A lysine stands at the end of a helix in dephospho-CoA kinase from Acidaminococcus, its long, partly greasy side chain tipped with a positive charge. Nearby lie a short loop and a second helix bearing both acidic and hydrophobic residues. Our binder is a nanobody, and numbering runs sequentially along each chain.

Target: MIIGLTGGIASGKSTVSAYLAQKGIPVFDADRSGWHVEEKGSPCLARLAKRFGEKILMADGRLDRTRLAALAFSSKEATQDLNAIVHGAIKEERDAFLRLHKDDSLVVIDAPLLLEGHWESVCDEVWLVFIPEEEQVRRAMKRSGITRKEVLMRIRRQMPLVEKRKMADVIIDNSQTLEALYEQVDQALMKALERASTMENEKFS

Starting nanobody: EVQLVESGGGVVQPGGSLRLSCVASRILGPDRLMAWYRQTPGNQRDWLATILNGDFTMYADSVKGRFTVSRDNAKNTVYLQMNSLRPEDTALYYCRDQVNSYWGQGTLVTVSS

The predicted pose of the binder on its target:
Amino acid sequence: MIIGLTGGIASGKSTVSAYLAQKGIPVFDADRSGWHVEEKGSPCLARLAKRFGEKILMADGRLDRTRLAALAFSSKEATQDLNAIVHGAIKEERDAFLRLHKDDSLVVIDAPLLLEGHWESVCDEVWLVFIPEEEQVRRAMKRSGITRKEVLMRIRRQMPLVEKRKMADVIIDNSQTLEALYEQVDQALMKALERASTMENEKFS
Amino acid sequence: EVQLVESGGGVVQPGGSLRLSCVASRILGPDRLMAWYRQTPGNQRDWLATILNGDFTMYADSVKGRFTVSRDNAKNTVYLQMNSLRPEDTALYYCRDQVNSYWGQGTLVTVSS
């Protein structure tokens, strides 16, 4: 069973992801994958060097991020090519993760833009870590020191929360205590495992 | 890598009881998902029970009310208490780290008159 874990800005998705990992559940972290695909010797870095020139590489073969940024953000086409190469590499790592864990009862794909990227197509269930928009604003301002206006602009660039709620199979409310959050995660997890285990037993009867 | 060792299997009469134990090679923590499975010859392993912690357990319909899964974290051990045993419960019983591919070697339970 593949659970897609997502959430809006400042929702506390990382708290849920860490809690699931503590239970021994394999978690694919799309943000960490974004850093990993650009490491020295990666296929992604080779594709970037082919598109933008070997001058994006330092003498030791690591990515010169300043040089890449200067080249990639010089035009709309270059920016689009950078994004396609990097997002493609992240999807390749996601798919490799899913193949590695194909026999595991349960895995998690943790992606903040899971629904915007249409990754629900590879998930059996989508879990949305939810807080009301005013709570998102309050928490984001407190955590990062950015203005209310800036937080609202970031929220509006994502899929509307109303649409995310319609696409999610499970809503995990993080507007209460940490204990209440964990209890909801535990109950959602037990229901998902019951469904997966029952289907496993019936499939071969 | 975790190694799991089951014990407590044996021969019992119908209506009898057994308690199976599963000891892990290292401490797994109280939140680790642990499960019991069983296998009869020529069949796949069937899921029986899962424990998250003392408050969250679930069972296959075939064993509800007869089997109880529990955990002793101080002993790094998971238990399966099996009551009202039937001949159809005869199987090789396995402990599993529920979400990973770590299995024990199994312990044999035979229920016969």

All structures and binding effects here are computed, and only experiments could confirm them. Each mutant is compared with the baseline, the best design so far. Edits always refer to the nanobody.

Q: What does L52I+M58F do in CDR2?

A: Computed binding goes up. The start has no reliable docking position, but now I52 rests against target L189 and M190, and F58 against target M190, L193 and E194. A branched side chain and an aromatic ring plausibly suit this greasy helix face, though neither is tested alone. Both edits enter the baseline.

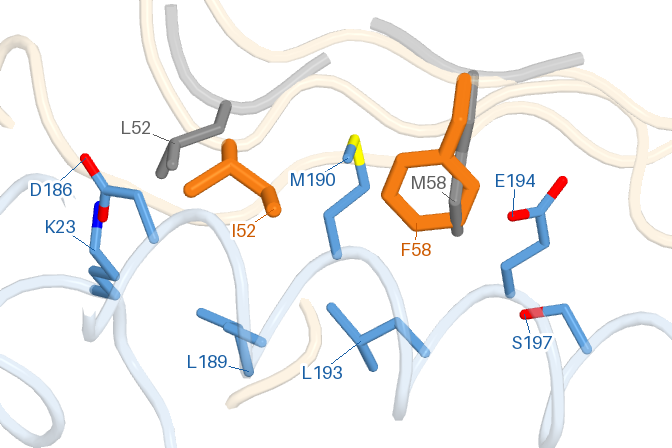
L52I+M58F near target L189, M190 and L193, with old side chains gray, new ones orange and target residues blue. Here and below, any dashes link polar atoms that lie close in one sampled model; some don't hold up in repeat predictions, and the text doesn't count them.

Q: And F56S, in the same loop?

A: Predicted affinity decreases. The ring lay against target D186 and Q187. Serine hydrogen-bonds to D186 but leaves Q187, and binder I52 loses target M190. The new bond apparently cannot repay the lost packing.

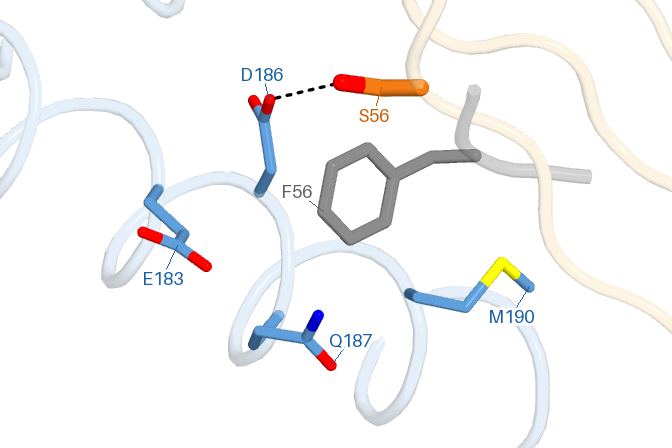
F56S with target D186, Q187 and M190.

Q: How does L33F+F56P fare?

A: Predicted binding is greatly reduced, and no dependable pose remains. In CDR1, L33 nestled among target K23, I25 and L193, where a ring may be too bulky. Proline also removes the aromatic surface at 56, so either edit could be responsible.

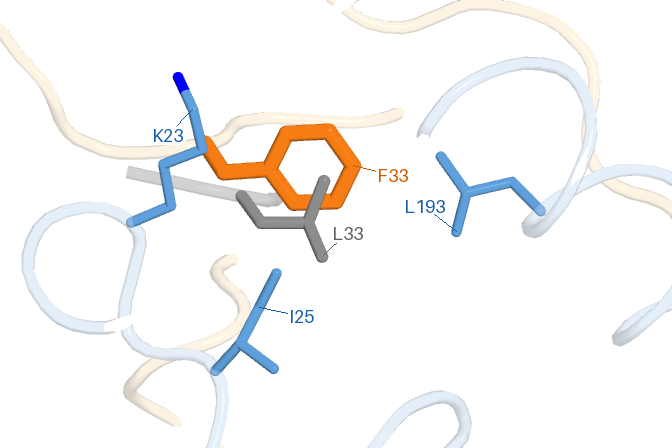
L33F with target K23, I25 and L193.

Q: What about R32G+F56Y?

A: Computed binding goes down sharply, leaving the pose uncertain. Glycine removes the CDR1 side chain that lay against target K23, while tyrosine adds a hydroxyl to the ring beside target D186 and Q187. We cannot separate their effects.

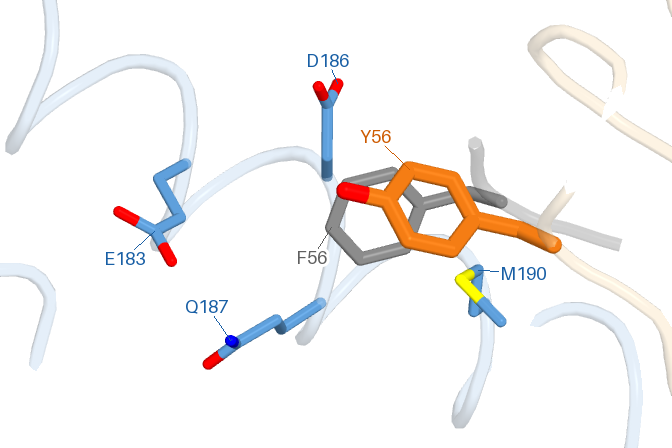
F56Y with target E183, D186 and Q187.

Q: What happens with S101K in CDR3?

A: Predicted affinity is much lower, and the nanobody no longer docks convincingly. S101 had no stable contact to lose, so the contacts do not explain this.

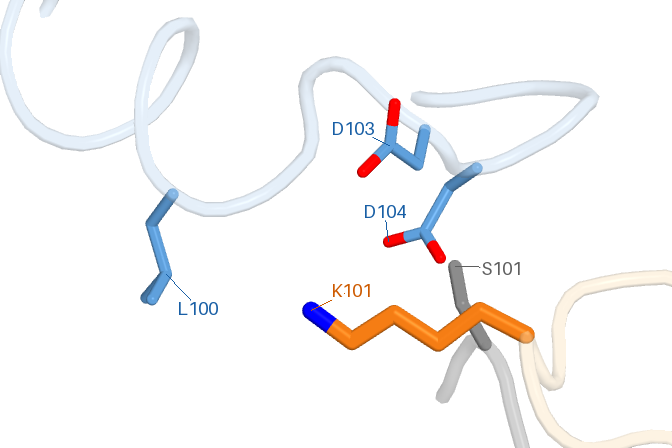
S101K with target D103 and D104.

Q: What follows from L33W+R96Q+Q98T?

A: The combination is computed to be strongly unfavorable, with no trustworthy pose. Tryptophan may crowd the space between target K23, I25 and L193. In CDR3, the edits replace R96, which hydrogen-bonded to target S105, and Q98, which grazed it. Blame remains shared.

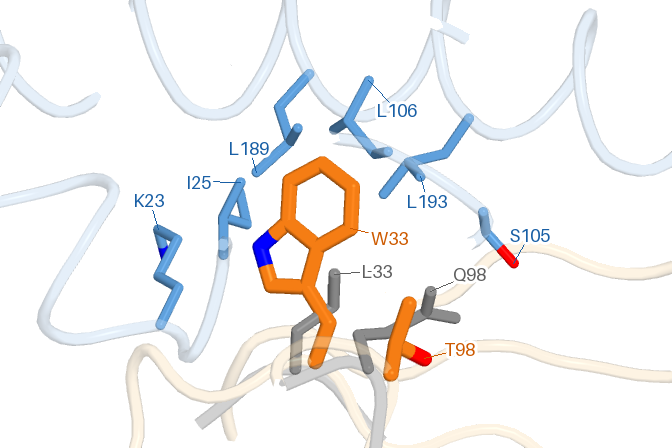
L33W and Q98T laid onto the earlier pose, near target I25, S105 and L193.

Q: What does one added hydroxyl do in F58Y?

A: Predicted affinity decreases, and the pose becomes unreliable. F58 lay against target M190, L193 and E194. A hydroxyl pushed into that largely nonpolar contact might lose water without finding a partner.

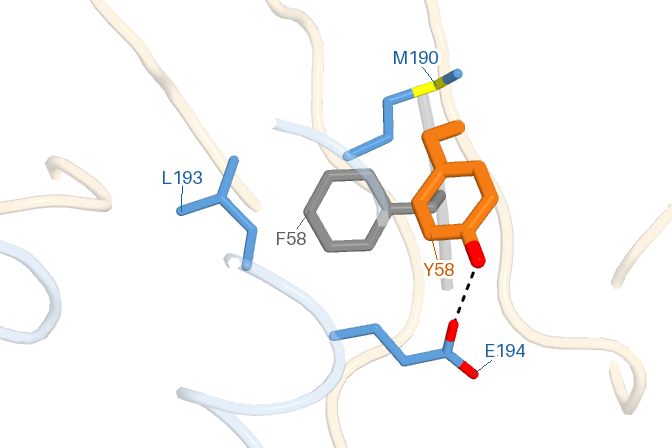
F58Y with target M190, L193 and E194.

Q: How about L33I+D55T+S101K?

A: Predicted binding is improved. I33 keeps leucine's contacts with target K23, I25 and L193, and CDR2 position 55 makes no lasting contact before or after. K101 forms a salt bridge with target D104. Yet S101K alone sharply lowered predicted affinity, so its effect seems to depend on its companions. All three join the baseline.

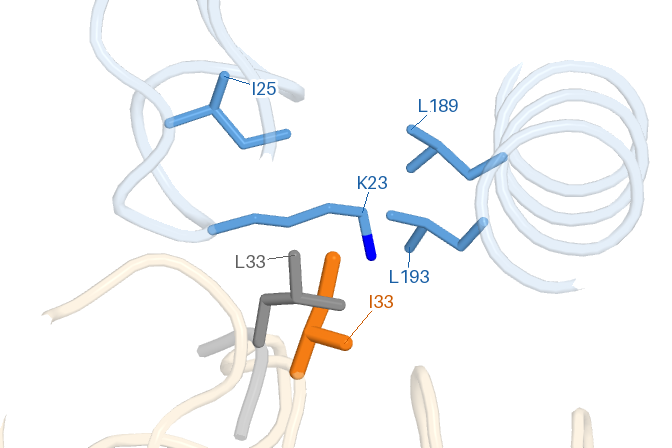
L33I with target K23, I25 and L193.

Q: What about N100K, next door in CDR3?

A: Computed binding goes down. N100 had no steady partner, whereas lysine packs against target D104 and forms a salt bridge with it. Other contacts rearrange, however: binder R32 leaves target K23, and binder V99 leaves target G24. Those losses may outweigh the charge pair.

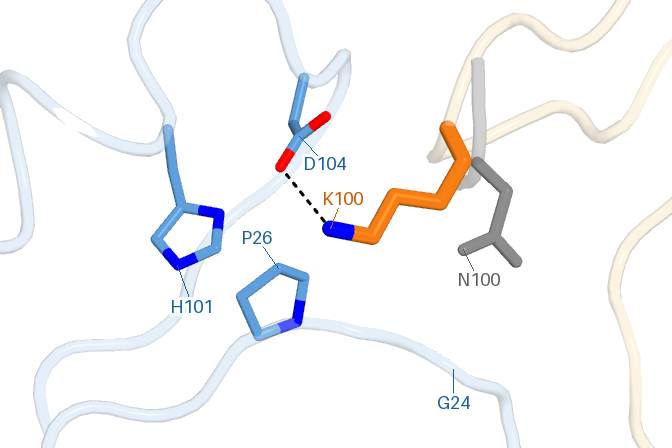
N100K with target G24, P26 and D104.

Q: What comes of D31E+I52P+V99P, one edit in each CDR?

A: Predicted affinity is lower. E31 trades a hydrogen bond to target Q22 for a salt bridge with K23, but approaches the like-charged D186. P99 gains packing and a backbone hydrogen bond at target S105. Meanwhile P52 only brushes target M190, where isoleucine covered D186, L189 and M190, and binder N53 and F56 lose target D186. Loosening CDR2 plausibly cancels the gains.

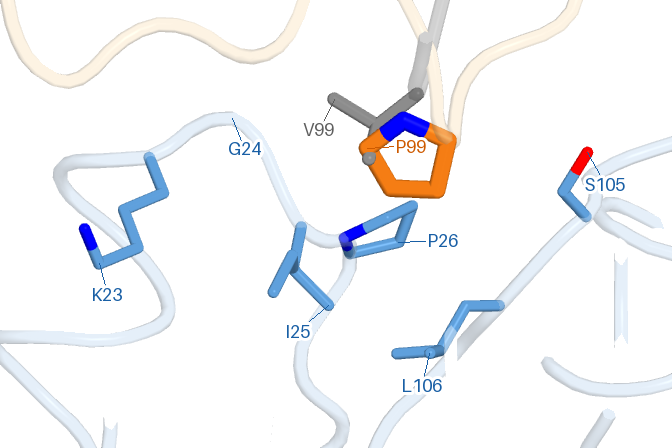
V99P with target I25, S105 and L106.

Q: And R32L+F58I+Y59N?

A: Predicted affinity decreases steeply. Arginine lay along target K23 and G24, while leucine scarcely reaches K23. I58 keeps target M190 and E194 but loses L193, and N59 gives up a faint touch on E194. Thinner packing on both helices is a likely cause.

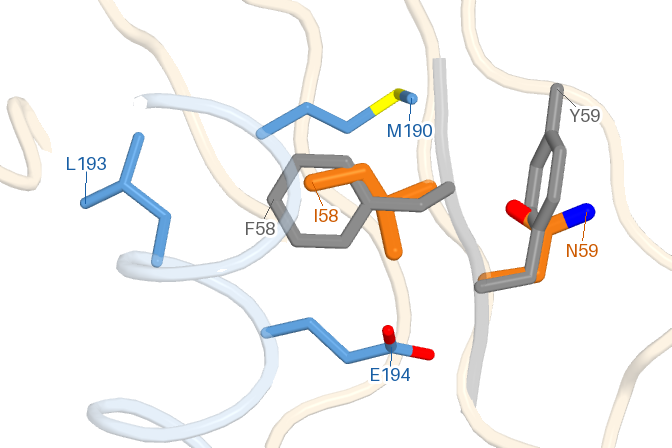
F58I and Y59N with target M190, L193 and E194.

Q: What does R32P do by itself?

A: Computed binding goes far down, and no clear pose emerges. Proline removes the long side chain lying against target K23 and G24, and it also constrains the CDR1 backbone. Either change could matter.

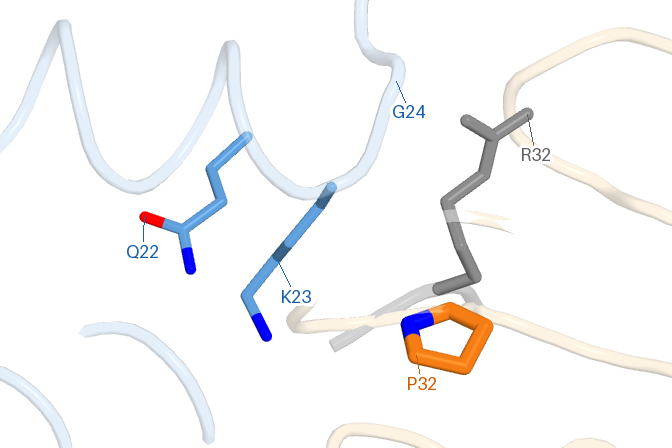
R32P laid onto the earlier pose, near target Q22, K23 and G24.

Q: What happens with N53S in CDR2?

A: Predicted affinity increases greatly. Both residues hydrogen-bond to target D186, but the pose shifts. Target K23 gains a salt bridge with binder D31 and backbone hydrogen bonds with binder I33 and I52, while some contacts from framework Q44 and W47 disappear. The shorter serine may let the loops settle around the lysine. This mutant becomes the baseline.

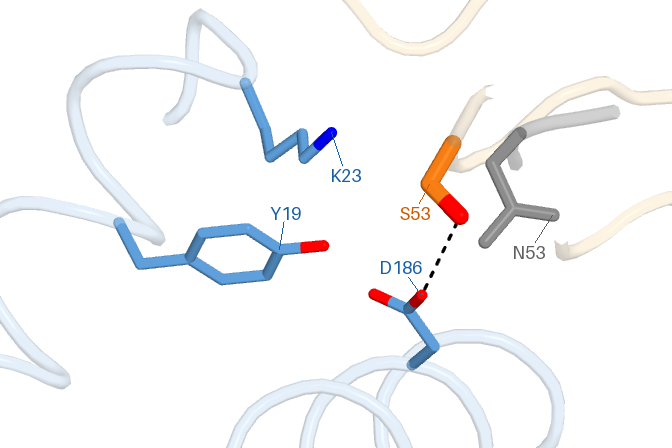
N53S with target Y19, K23 and D186.

Q: How does N100Y fare?

A: Predicted binding is much reduced. In this baseline, N100 hydrogen-bonds to target D104. Tyrosine instead bonds to the backbone of target G24 and packs against G24, P26 and D104. But binder D31, R32 and I33 each lose an interaction with target K23. As with lysine here, a larger residue seems to gain locally at CDR1's expense.

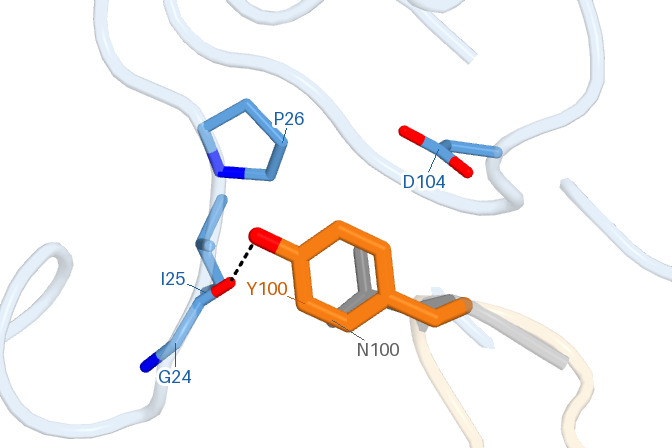
N100Y with target G24, P26 and D104.

Q: What about Q98V in CDR3?

A: Predicted affinity is lower. The backbone hydrogen bond to target S105 survives, but binder I33 loses its backbone bond to target K23, I52 loses target L193, and V99 loses target L106. Valine's branching may nudge the loop and so alter the wider fit.

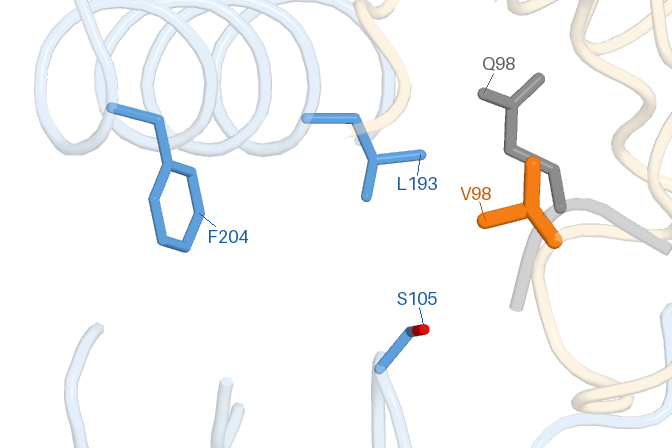
Q98V with target S105, L193 and F204.

Q: What does F56D do?

A: It is computed to be highly unfavorable. The ring covered target D186, Q187 and M190. Aspartate packs only against D186 and puts negative charge near both it and target E183. CDR1 also loses its salt bridge and backbone bond to target K23. Repulsion on top of lost packing could explain the size of the drop.

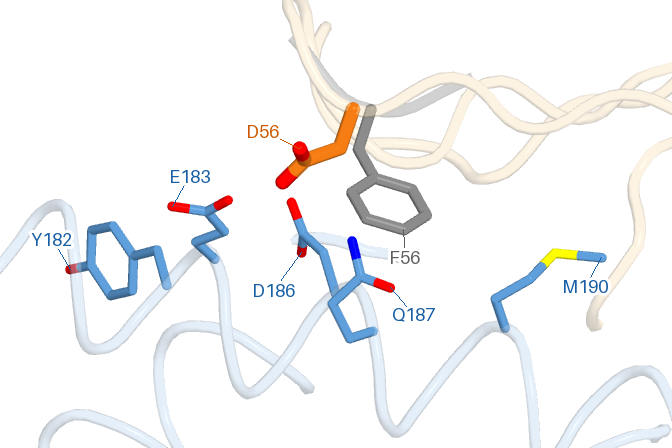
F56D with target E183, D186, Q187 and M190.

Q: And S53E+V99L+K101G?

A: Computed binding goes down markedly, with no settled pose. Glutamate puts an acid where serine bonded to target D186. Leucine enlarges a residue fitted against target I25 and L106. Glycine removes the lysine that, in this baseline, bonds to the backbone of target D103 and forms a salt bridge with E200. Any of these could contribute.

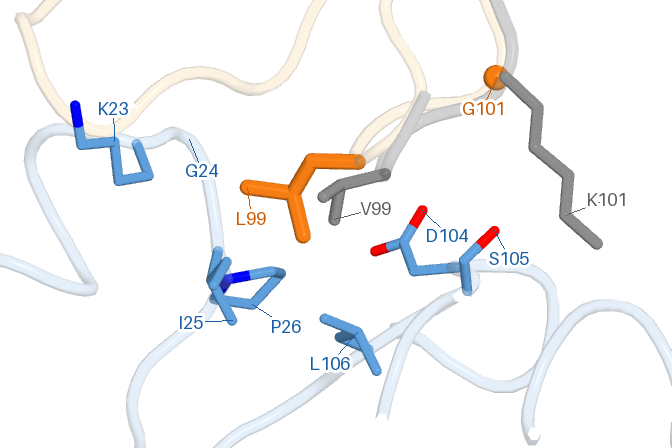
V99L and K101G laid onto the earlier pose, near target I25, D104 and L106.

Q: What results from R32K+R96N+V99P?

A: Predicted affinity is far lower, and docking is uncertain. K32 keeps the charge but changes the shape presented to target K23 and G24. N96 cannot keep arginine's salt bridge to target E202. Proline lacks a backbone NH, which might disturb the pairing with target S105, although P99 bonded there in an earlier mutant. No single cause is isolated.

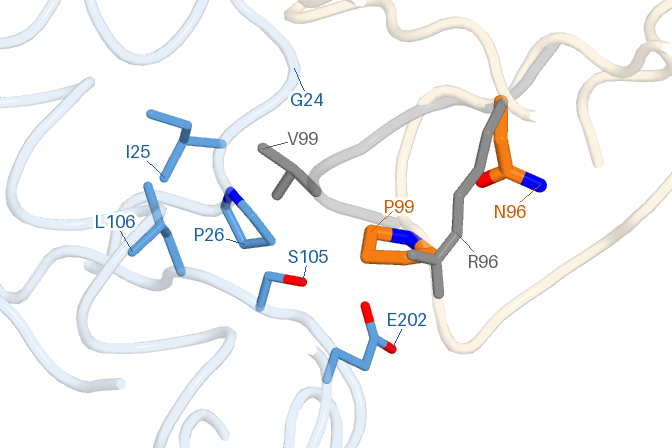
V99P and R96N laid onto the earlier pose, near target S105, L106 and E202.

The best design overall carries L33I+L52I+N53S+D55T+M58F+S101K. Its predicted affinity is far higher than the start's, and its interface is modelled with confidence.

Final nanobody: EVQLVESGGGVVQPGGSLRLSCVASRILGPDRIMAWYRQTPGNQRDWLATIISGTFTFYADSVKGRFTVSRDNAKNTVYLQMNSLRPEDTALYYCRDQVNKYWGQGTLVTVSS

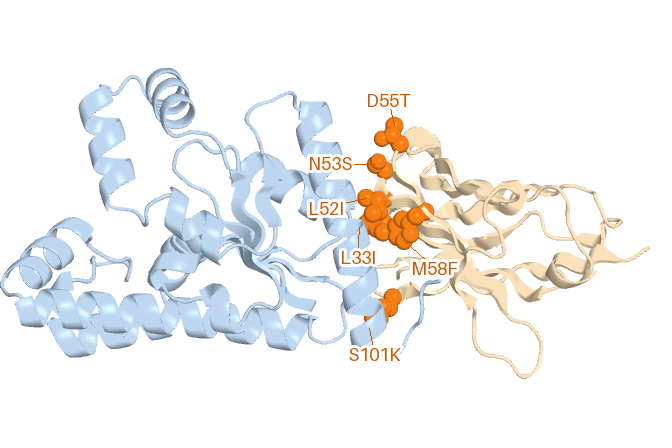
The final complex, with the target pale blue, the binder pale orange and changed side chains as orange spheres.

What does this target want, then? The predictions favor surrounding its K23 with an acid at binder position 31, arginine at 32, and backbone hydrogen bonds from 33 and 52. On the helix face from target D186 to L193, they favor isoleucine at binder 33 and 52, phenylalanine at 56 and 58, and a small hydrogen-bonding serine at 53. In CDR3, the preferred design pairs the backbones of Q98 and V99 with target S105 and tucks the valine against target I25 and L106. Binder N100 bonds to target D104, while R96 and K101 meet target E202 and E200.

The predictions argue against serine or an acid at binder 56, a hydroxyl on the ring at 58, proline at 32, valine at 98 and larger residues at 100. Aromatics at 33 are also suspect, though tested only in combination. Above all, a new local contact seems a poor bargain when it loosens the hold on target K23.